User: A phenylalanine in a loop of my target, a DUF1905 domain-containing protein, sits among a nanobody's side chains. What surrounds it?

Target: MKPSFEFTSELTPWESKPSVYFLQVPPDVGANVNDVPTPPRGFGSIAVEVTIGGSTWNTSIFPISSEPDSFFLPVKAAVRRAEGLDEGDLVHATIQLV

Starting nanobody: DVQLVESGGGLVQPGGSLRLSCAASGFVSRIDVMGWFRQAPGKEREFIGAIIIEEGLPFYAVSVKGRFTISRDNSKNTLYLQMNSLRPEDTAVYYCAAILYPREGYEPGQLYWGQGTLVTVSS

Predicted structure:
């Protein structure tokens, strides 16, 4: 069994590719994620199962290179449509390490 | 398995540009992330940038932000690294890398590496 973490962040468009939206995993949560002993992961990414509302899927969280212990979590269009999410919404997410 | 082959390295003057390619073959439909690392002589391997395949989203190390661009053709299994405004400190062997989606019982999150291509920035 792998640990899970919760956070709430603002759904934000990616500046250089505004069709992509993400949530920031805040540094206090990300620090706890980084404390979990795991096998080496390429690119600093971490494989997770994400739950937002009624949607659960597998994806990865990726490091924000200028922010220690912070990650970004892409939220694909299908999930945004299913959960009625728009830019600027505060979104509660649960991630479970896989 | 996935196989990665880099090309496009060479000698370039400071301020110049160079485009690297990385051709992927094998289980390419399973690739989660592709990206670039580099290793200068006597230095540790340094992350440059990567692209999240499903999202088409590139992200970069701070050291190369604004100078390097990662791209990929949707129909191709080829990753590109466009390097602009090259500096002598960019001299390194450049490696393509990929990680596959995790899957029940099969993928431990192993990173697959290419052989590397040498980039020399010198006058």
């Amino acid at each position: 069994m792998k640990p899970s973490f919760e956070f709430t962040s603002e759904l934000t468009p990616w500046e250089s590719k505004p069709s992509v939206y993400f949530l920031q995993v805040p540094p206090d949560v990300g620090a706890n994620v980084n404390d979990v002993p795991t096998p080496p992961r390429g690119f600093g990414s971490i494989a997770v199962e994400v739950t937002i509302g009624g949607s659960t899927w597998n994806t990865s969280i990726f490091p924000i290179s200028s922010e220690p212990d912070s990650f970004f979590l892409p939220v694909k269009a299908a999930v945004r449509r299913a959960e009625g999410l728009d830019e600027g919404d505060l979104v509660h997410a649960t991630i479970q390490l896989v | 398995d996935v196989q990665l082959v880099e090309s496009g390295g060479g000698l370039v003057q400071p301020g110049g540009s160079l485009r690297l390619s990385c051709a992927a073959s094998g289980f390419v439909s399973r690739i989660d992330v592709m990206g670039w690392f580099r290793q200068a002589p006597g230095k540790e391997r340094e992350f440059i940038g990567a692209i999240i395949i499903e999202e088409g989203l590139p992200f970069y190390a701070v050291s190369v932000k604004g100078r390097f661009t990662i791209s990929r053709d949707n129909s191709k299994n080829t990753l590109y690294l466009q390097m602009n405004s090259l500096r002598p400190e960019d001299t390194a062997v450049y490696y393509c890398a990929a990680i596959l989606y995790p899957r029940e019982g099969y993928e431990p999150g192993q990173l697959y590496w290419g052989q590397g291509t040498l980039v020399t920035v010198s006058s």

Expert: That is target F43, surrounded by binder V33, F37, F47, A50, A97 and I99. Nearby, the binder's CDR2 covers target W14, V20, F62 and F72. All structures and outcomes here are model predictions, untested by experiment.

User: Is P58->M + F59->Y in the binder predicted to harm binding?

Expert: No, it is neutral, so the start remains the baseline. In CDR2, proline grazes target W14, while methionine finds no lasting partner. Tyrosine keeps target F62, trades F72 for P63 and hydrogen-bonds to the F43 backbone. Binder L111 loses target G42, so gains and losses may cancel.

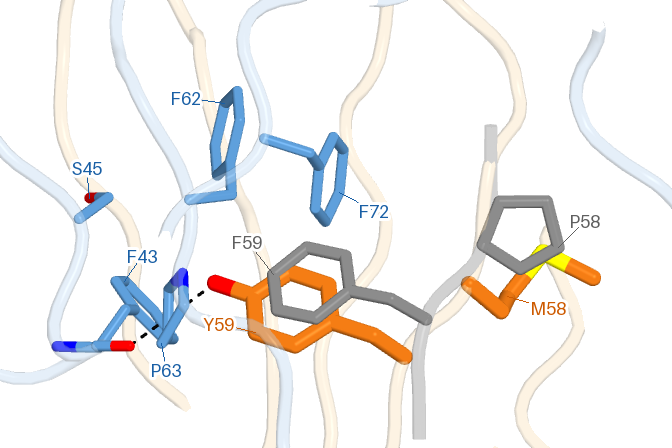
F59->Y + P58->M near target F43, F62, P63 and F72, with old side chains gray, new ones orange and target residues blue. These views use one predicted model apiece and draw its polar contacts as dashes; some don't hold up in repeat predictions, and the text doesn't count them.

User: Is M34->F + P102->E expected to increase affinity?

Expert: No, a decrease is expected. Binder M34 in CDR1 and P102 in CDR3 only brush target F43 and A47, respectively, and the candidate cannot be placed reliably. Either added bulk or added charge could be responsible.

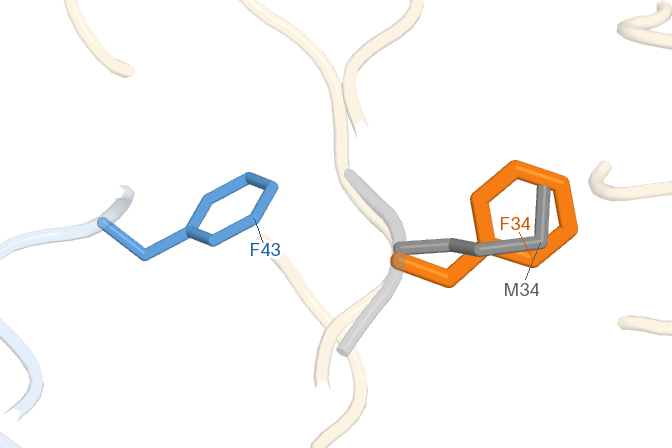
M34->F beside target F43, overlaid on the baseline pose.

User: Is L57->I predicted to bind worse than the baseline?

Expert: No, it is equivalent, and is not kept. Isoleucine holds target W14 and V20 but loses F72, while binder F59 gains target P63. Either hydrophobic isomer seems to suit this patch.

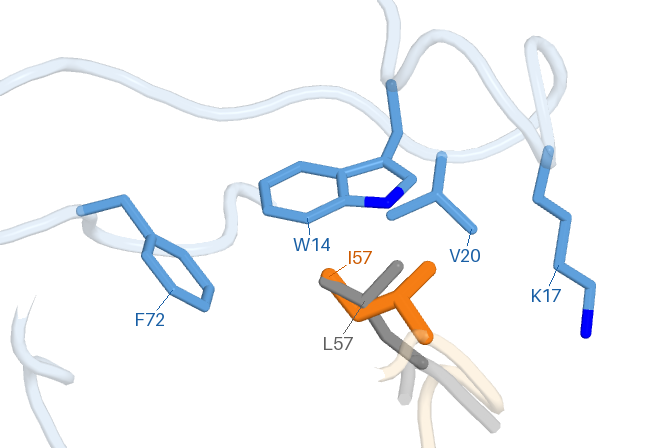
L57->I among target W14, K17, V20 and F72.

User: Is D32->H deleterious in the model?

Expert: No, it is advantageous and becomes the baseline. Aspartate in CDR1 hydrogen-bonds to target S60; histidine does so too and also bonds to that residue's backbone. Its ring can both donate and accept hydrogen bonds, which may suit this strand.

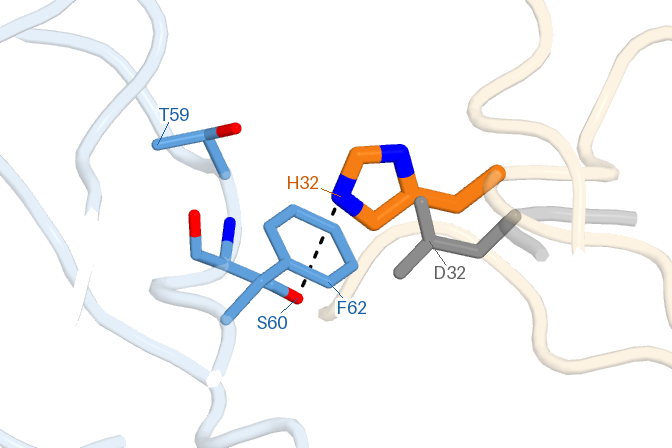
D32->H beside target T59, S60 and F62.

User: Is H32->V expected to raise affinity?

Expert: No, a large decrease is expected, with no dependable pose. Valine's side chain cannot make histidine's hydrogen bonds to target S60, which probably help anchor CDR1.

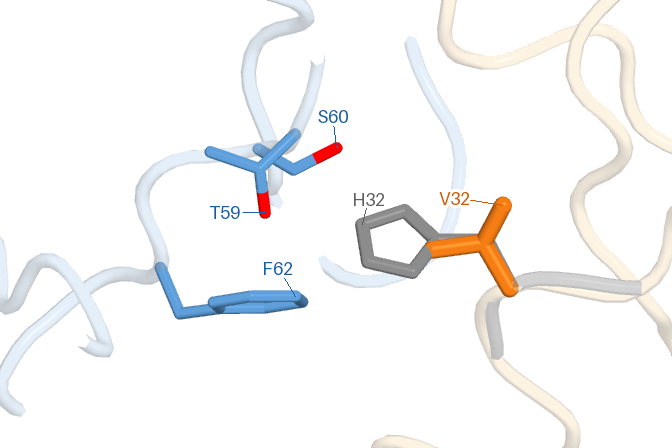
H32->V near target T59, S60 and F62, overlaid on the baseline pose.

User: Is L57->S a worse binder in the predictions?

Expert: Yes, far worse. Leucine rests against target W14 and F72, whereas the serine candidate has no convincing placement. A small polar side chain probably cannot cover these aromatic rings.

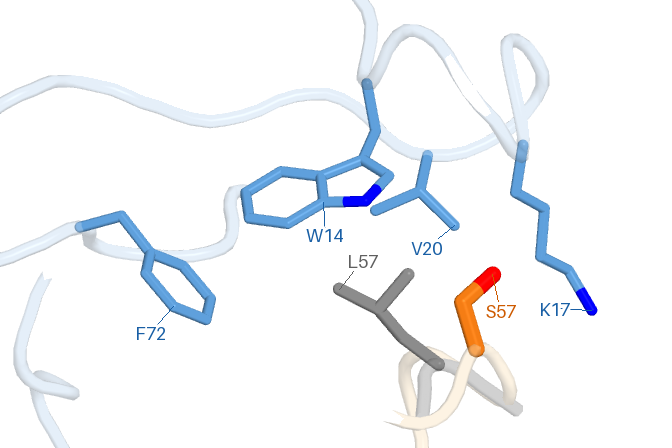
L57->S near target W14, V20 and F72, overlaid on the baseline pose.

User: Is V33->I + A97->K predicted to be deleterious?

Expert: Yes, severely, and the pose becomes uncertain. Binder V33 in CDR1 and A97 in CDR3 both touch target F43, and the valine also meets target F62. Burying lysine there is plausibly costly, though isoleucine could also crowd the ring.

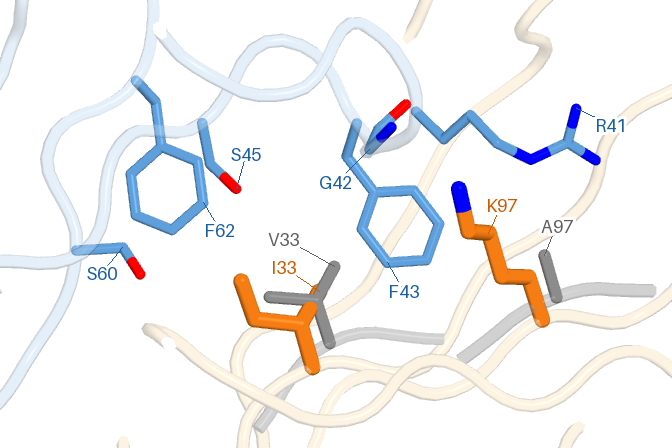
V33->I + A97->K around target G42, F43 and F62.

User: Should we expect higher affinity from F59->I?

Expert: No, little change is expected, and the baseline stays. Phenylalanine contacts target F62, isoleucine meets target F72 instead, and binder F37 gains target G42. An aromatic ring appears optional here.

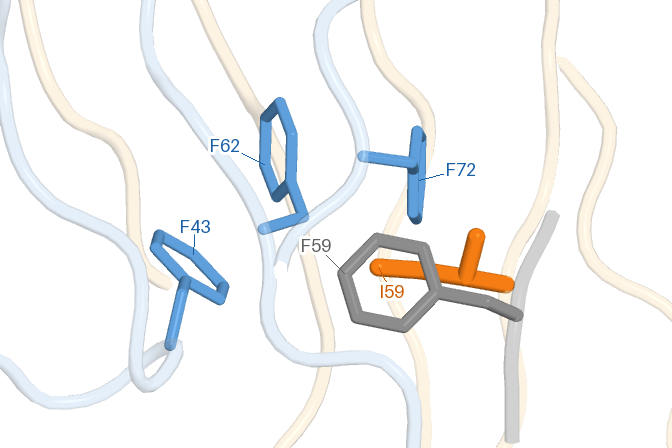
F59->I beside target F43, F62 and F72.

User: Is modelled binding worse with V33->Y + P102->M?

Expert: Yes, much worse, without a reliable pose. In the baseline, valine sits against target F43 and F62, and proline against target A47. Tyrosine may be too large, or losing proline may loosen CDR3; this pair cannot separate the two.

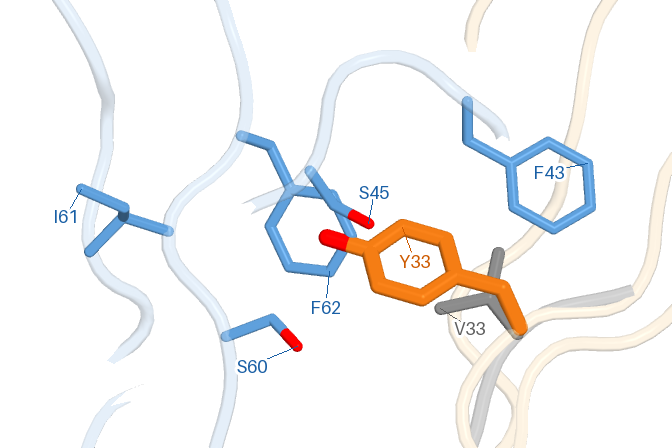
V33->Y near target F43, S60 and F62, overlaid on the baseline pose.

User: Does E55->H + F59->D harm predicted binding?

Expert: Yes, greatly. In CDR2, E55 lies against target V20 and P74, and binder F59 against target F62; the candidate has no trustworthy placement. Aspartate seems ill-suited to an aromatic patch, but histidine may share the blame.

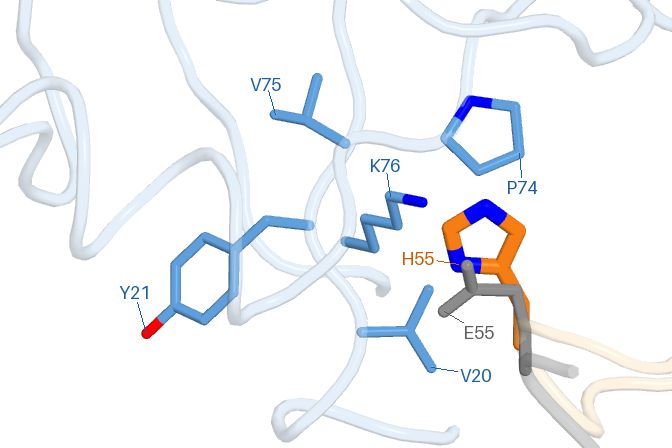
E55->H near target V20, P74 and K76, overlaid on the baseline pose.

User: Is I99->L + R103->Y expected to increase affinity?

Expert: Yes, an increase is expected, and both CDR3 mutations join the baseline. Leucine touches target F43 as isoleucine does, and binder position 103 has no stable contact either way. Binder G109 gains a backbone-to-backbone hydrogen bond with target G42, suggesting that the loop settles differently. Neither mutation can be credited alone.

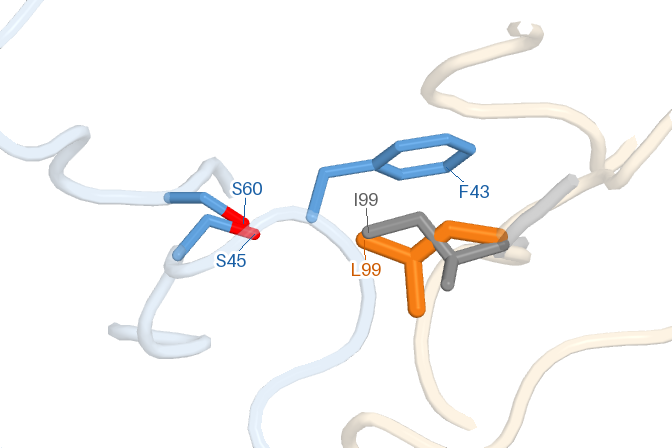
I99->L beside target F43, S45 and S60.

User: Is G109->E + Q110->E predicted to bind worse than that baseline?

Expert: Yes, it is worse. Binder E109 leans on target R41, but the backbone bond to target G42 disappears. Binder position 110 loses its faint contact with target P40, and binder E107 leaves target P39. Glycine may allow a CDR3 shape that glutamate disfavors.

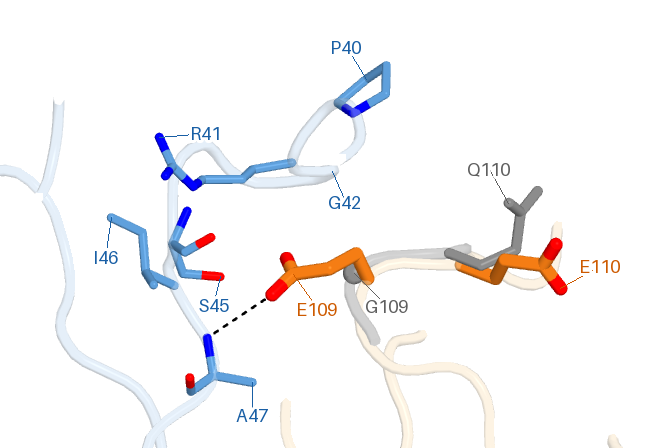
G109->E + Q110->E near target P40, R41 and G42.

User: Is A50->V + F59->M deleterious in the model?

Expert: Yes, strongly, and no clear pose emerges. In the baseline, these CDR2 residues meet target F43 and F62, respectively. Since binder position 59 tolerates isoleucine, crowding by valine is a reasonable guess, though methionine is not cleared.

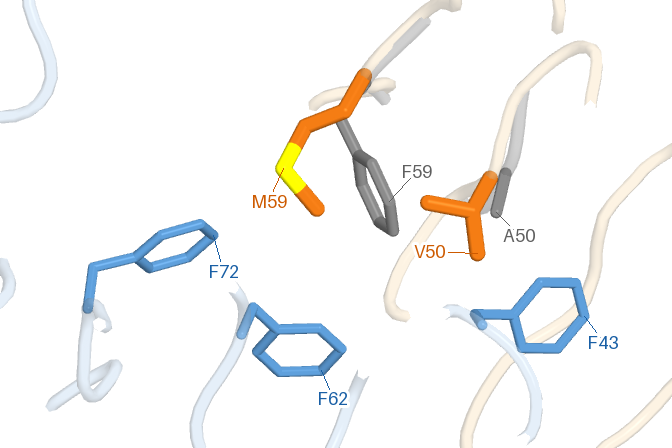
A50->V + F59->M near target F43, F62 and F72, overlaid on the baseline pose.

User: Is P58->I + L111->E expected to strengthen binding?

Expert: Yes, a gain is expected, and both are kept. In CDR3, leucine simply touches target G42 and F43; glutamate hydrogen-bonds to both backbones and lies against target R41 and F43. A carboxylate plausibly suits this loop's backbone amides. Binder I58 adds a backbone hydrogen bond to target W14, where proline has no lasting contact, so either mutation may contribute.

Binder F37, E55 and L57 also gain target G42, K76 and V20, respectively. Lost are the bonds from binder E55 to target K17 and binder G109 to target G42, and binder P102's contact with target V98.

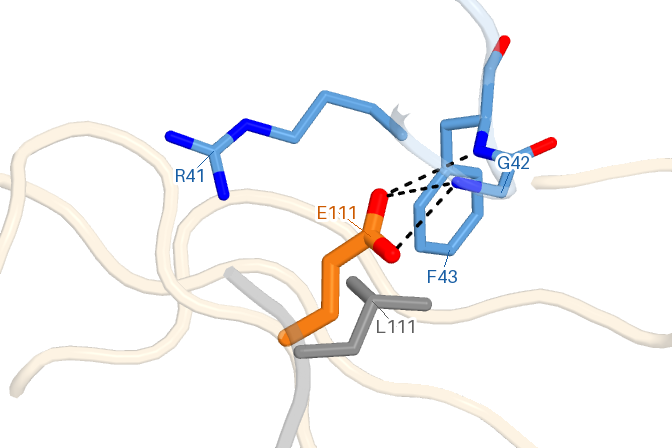
L111->E beside target R41, G42 and F43.

User: Is L57->I + G109->E worse in predicted binding?

Expert: Yes, it is worse. Isoleucine keeps target W14, V20 and F72 and adds P74. Where glycine skims target R41, glutamate forms a salt bridge with it and touches target A47. However, binder H32 loses a hydrogen bond to target S60, while binder E55 and P108 lose target K76 and V98. The salt bridge may come at the expense of the wider fit.

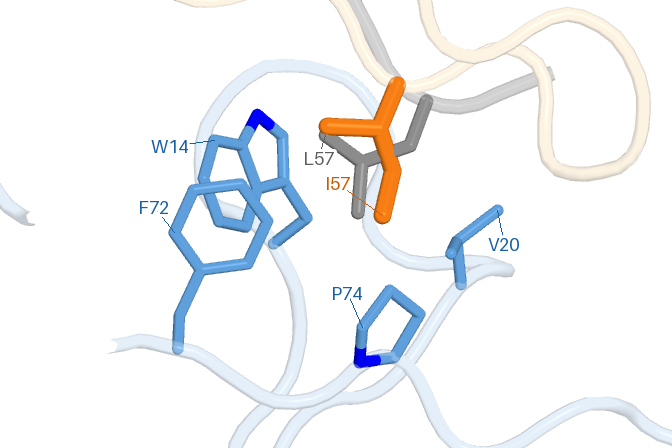
L57->I among target W14, V20, F72 and P74.

User: Is P108->H predicted to be harmful?

Expert: No, it is neutral, and proline stays. This CDR3 proline makes a backbone hydrogen bond to target R41 and touches target V98; histidine meets target P39 instead, apparently an even trade.

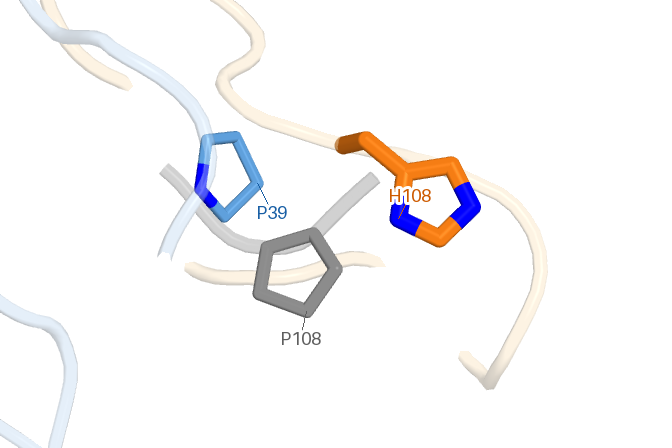
P108->H beside target P39, with the baseline overlaid on the candidate's pose.

User: Is L57->I + Y106->G expected to increase affinity?

Expert: Yes, an increase is expected, making this the baseline. Isoleucine retains target W14, V20 and F72. In CDR3, tyrosine has no steady partner and glycine only grazes target V98, but binder P102 gains target N58 and T59. Glycine may let the loop settle closer. L57->I alone is neutral, though in an earlier background, so the credit remains uncertain.

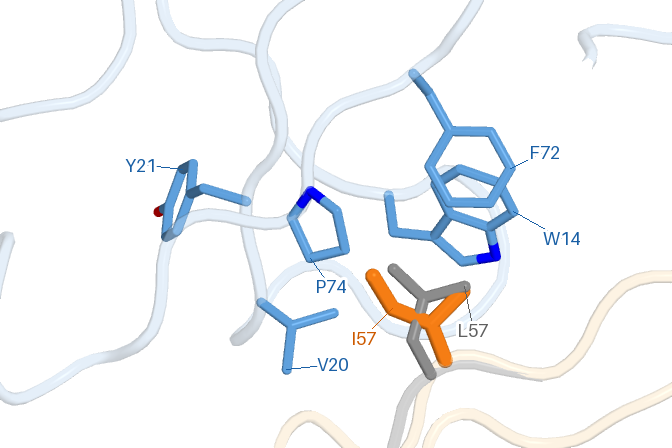
L57->I among target W14, V20, Y21, F72 and P74.

User: Does M34->Q bind worse in the model?

Expert: No, it is equivalent, and is not adopted. Both side chains only skim target F43, which may explain why the added polarity matters little.

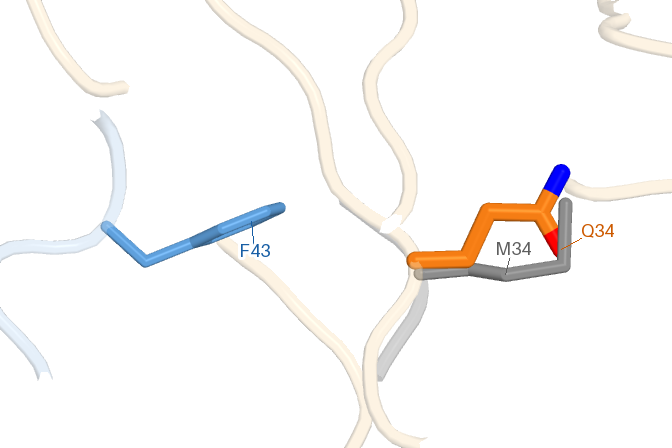
M34->Q beside target F43.

User: Which design is best overall, and what does this target want?

Expert: The best carries D32->H + L57->I + P58->I + I99->L + R103->Y + Y106->G + L111->E. It is predicted to bind far better than the start, with a confidently modelled interface.

Its sequence: DVQLVESGGGLVQPGGSLRLSCAASGFVSRIHVMGWFRQAPGKEREFIGAIIIEEGIIFYAVSVKGRFTISRDNSKNTLYLQMNSLRPEDTAVYYCAALLYPYEGGEPGQEYWGQGTLVTVSS

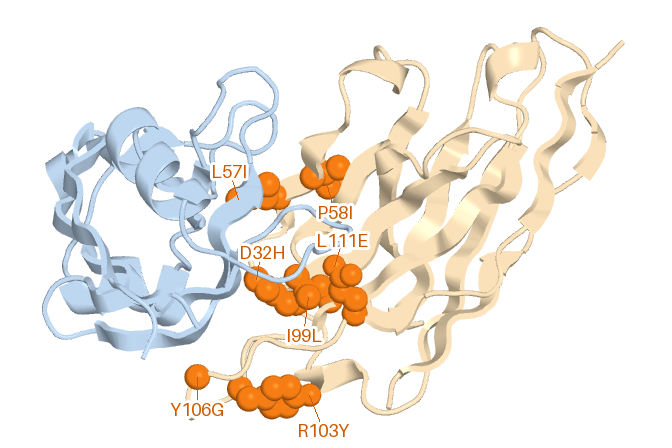
The whole final complex, with the target pale blue, the binder pale orange and side chains that differ from the start as orange spheres.

The predictions favor a hydrophobic pocket for target F43, built from binder V33, F37, F47, A50, A97 and L99. Binder I52, leucine or isoleucine at 57, and a hydrophobic residue at 59 cover the target's W14, V20, F62 and F72 patch. Histidine is favored at binder 32 for bonding to target S60. On evidence from paired mutations, so is glutamate at binder 111, which in the final design bonds to the backbone of target G42 and F43 and forms a salt bridge with target R41.

In the binder, the predictions argue against valine at 32 and serine at 57. Less certainly, because they come in pairs, they disfavor larger residues at 33, 50 and 97, aspartate at 59, replacing P102, and glutamate at 109.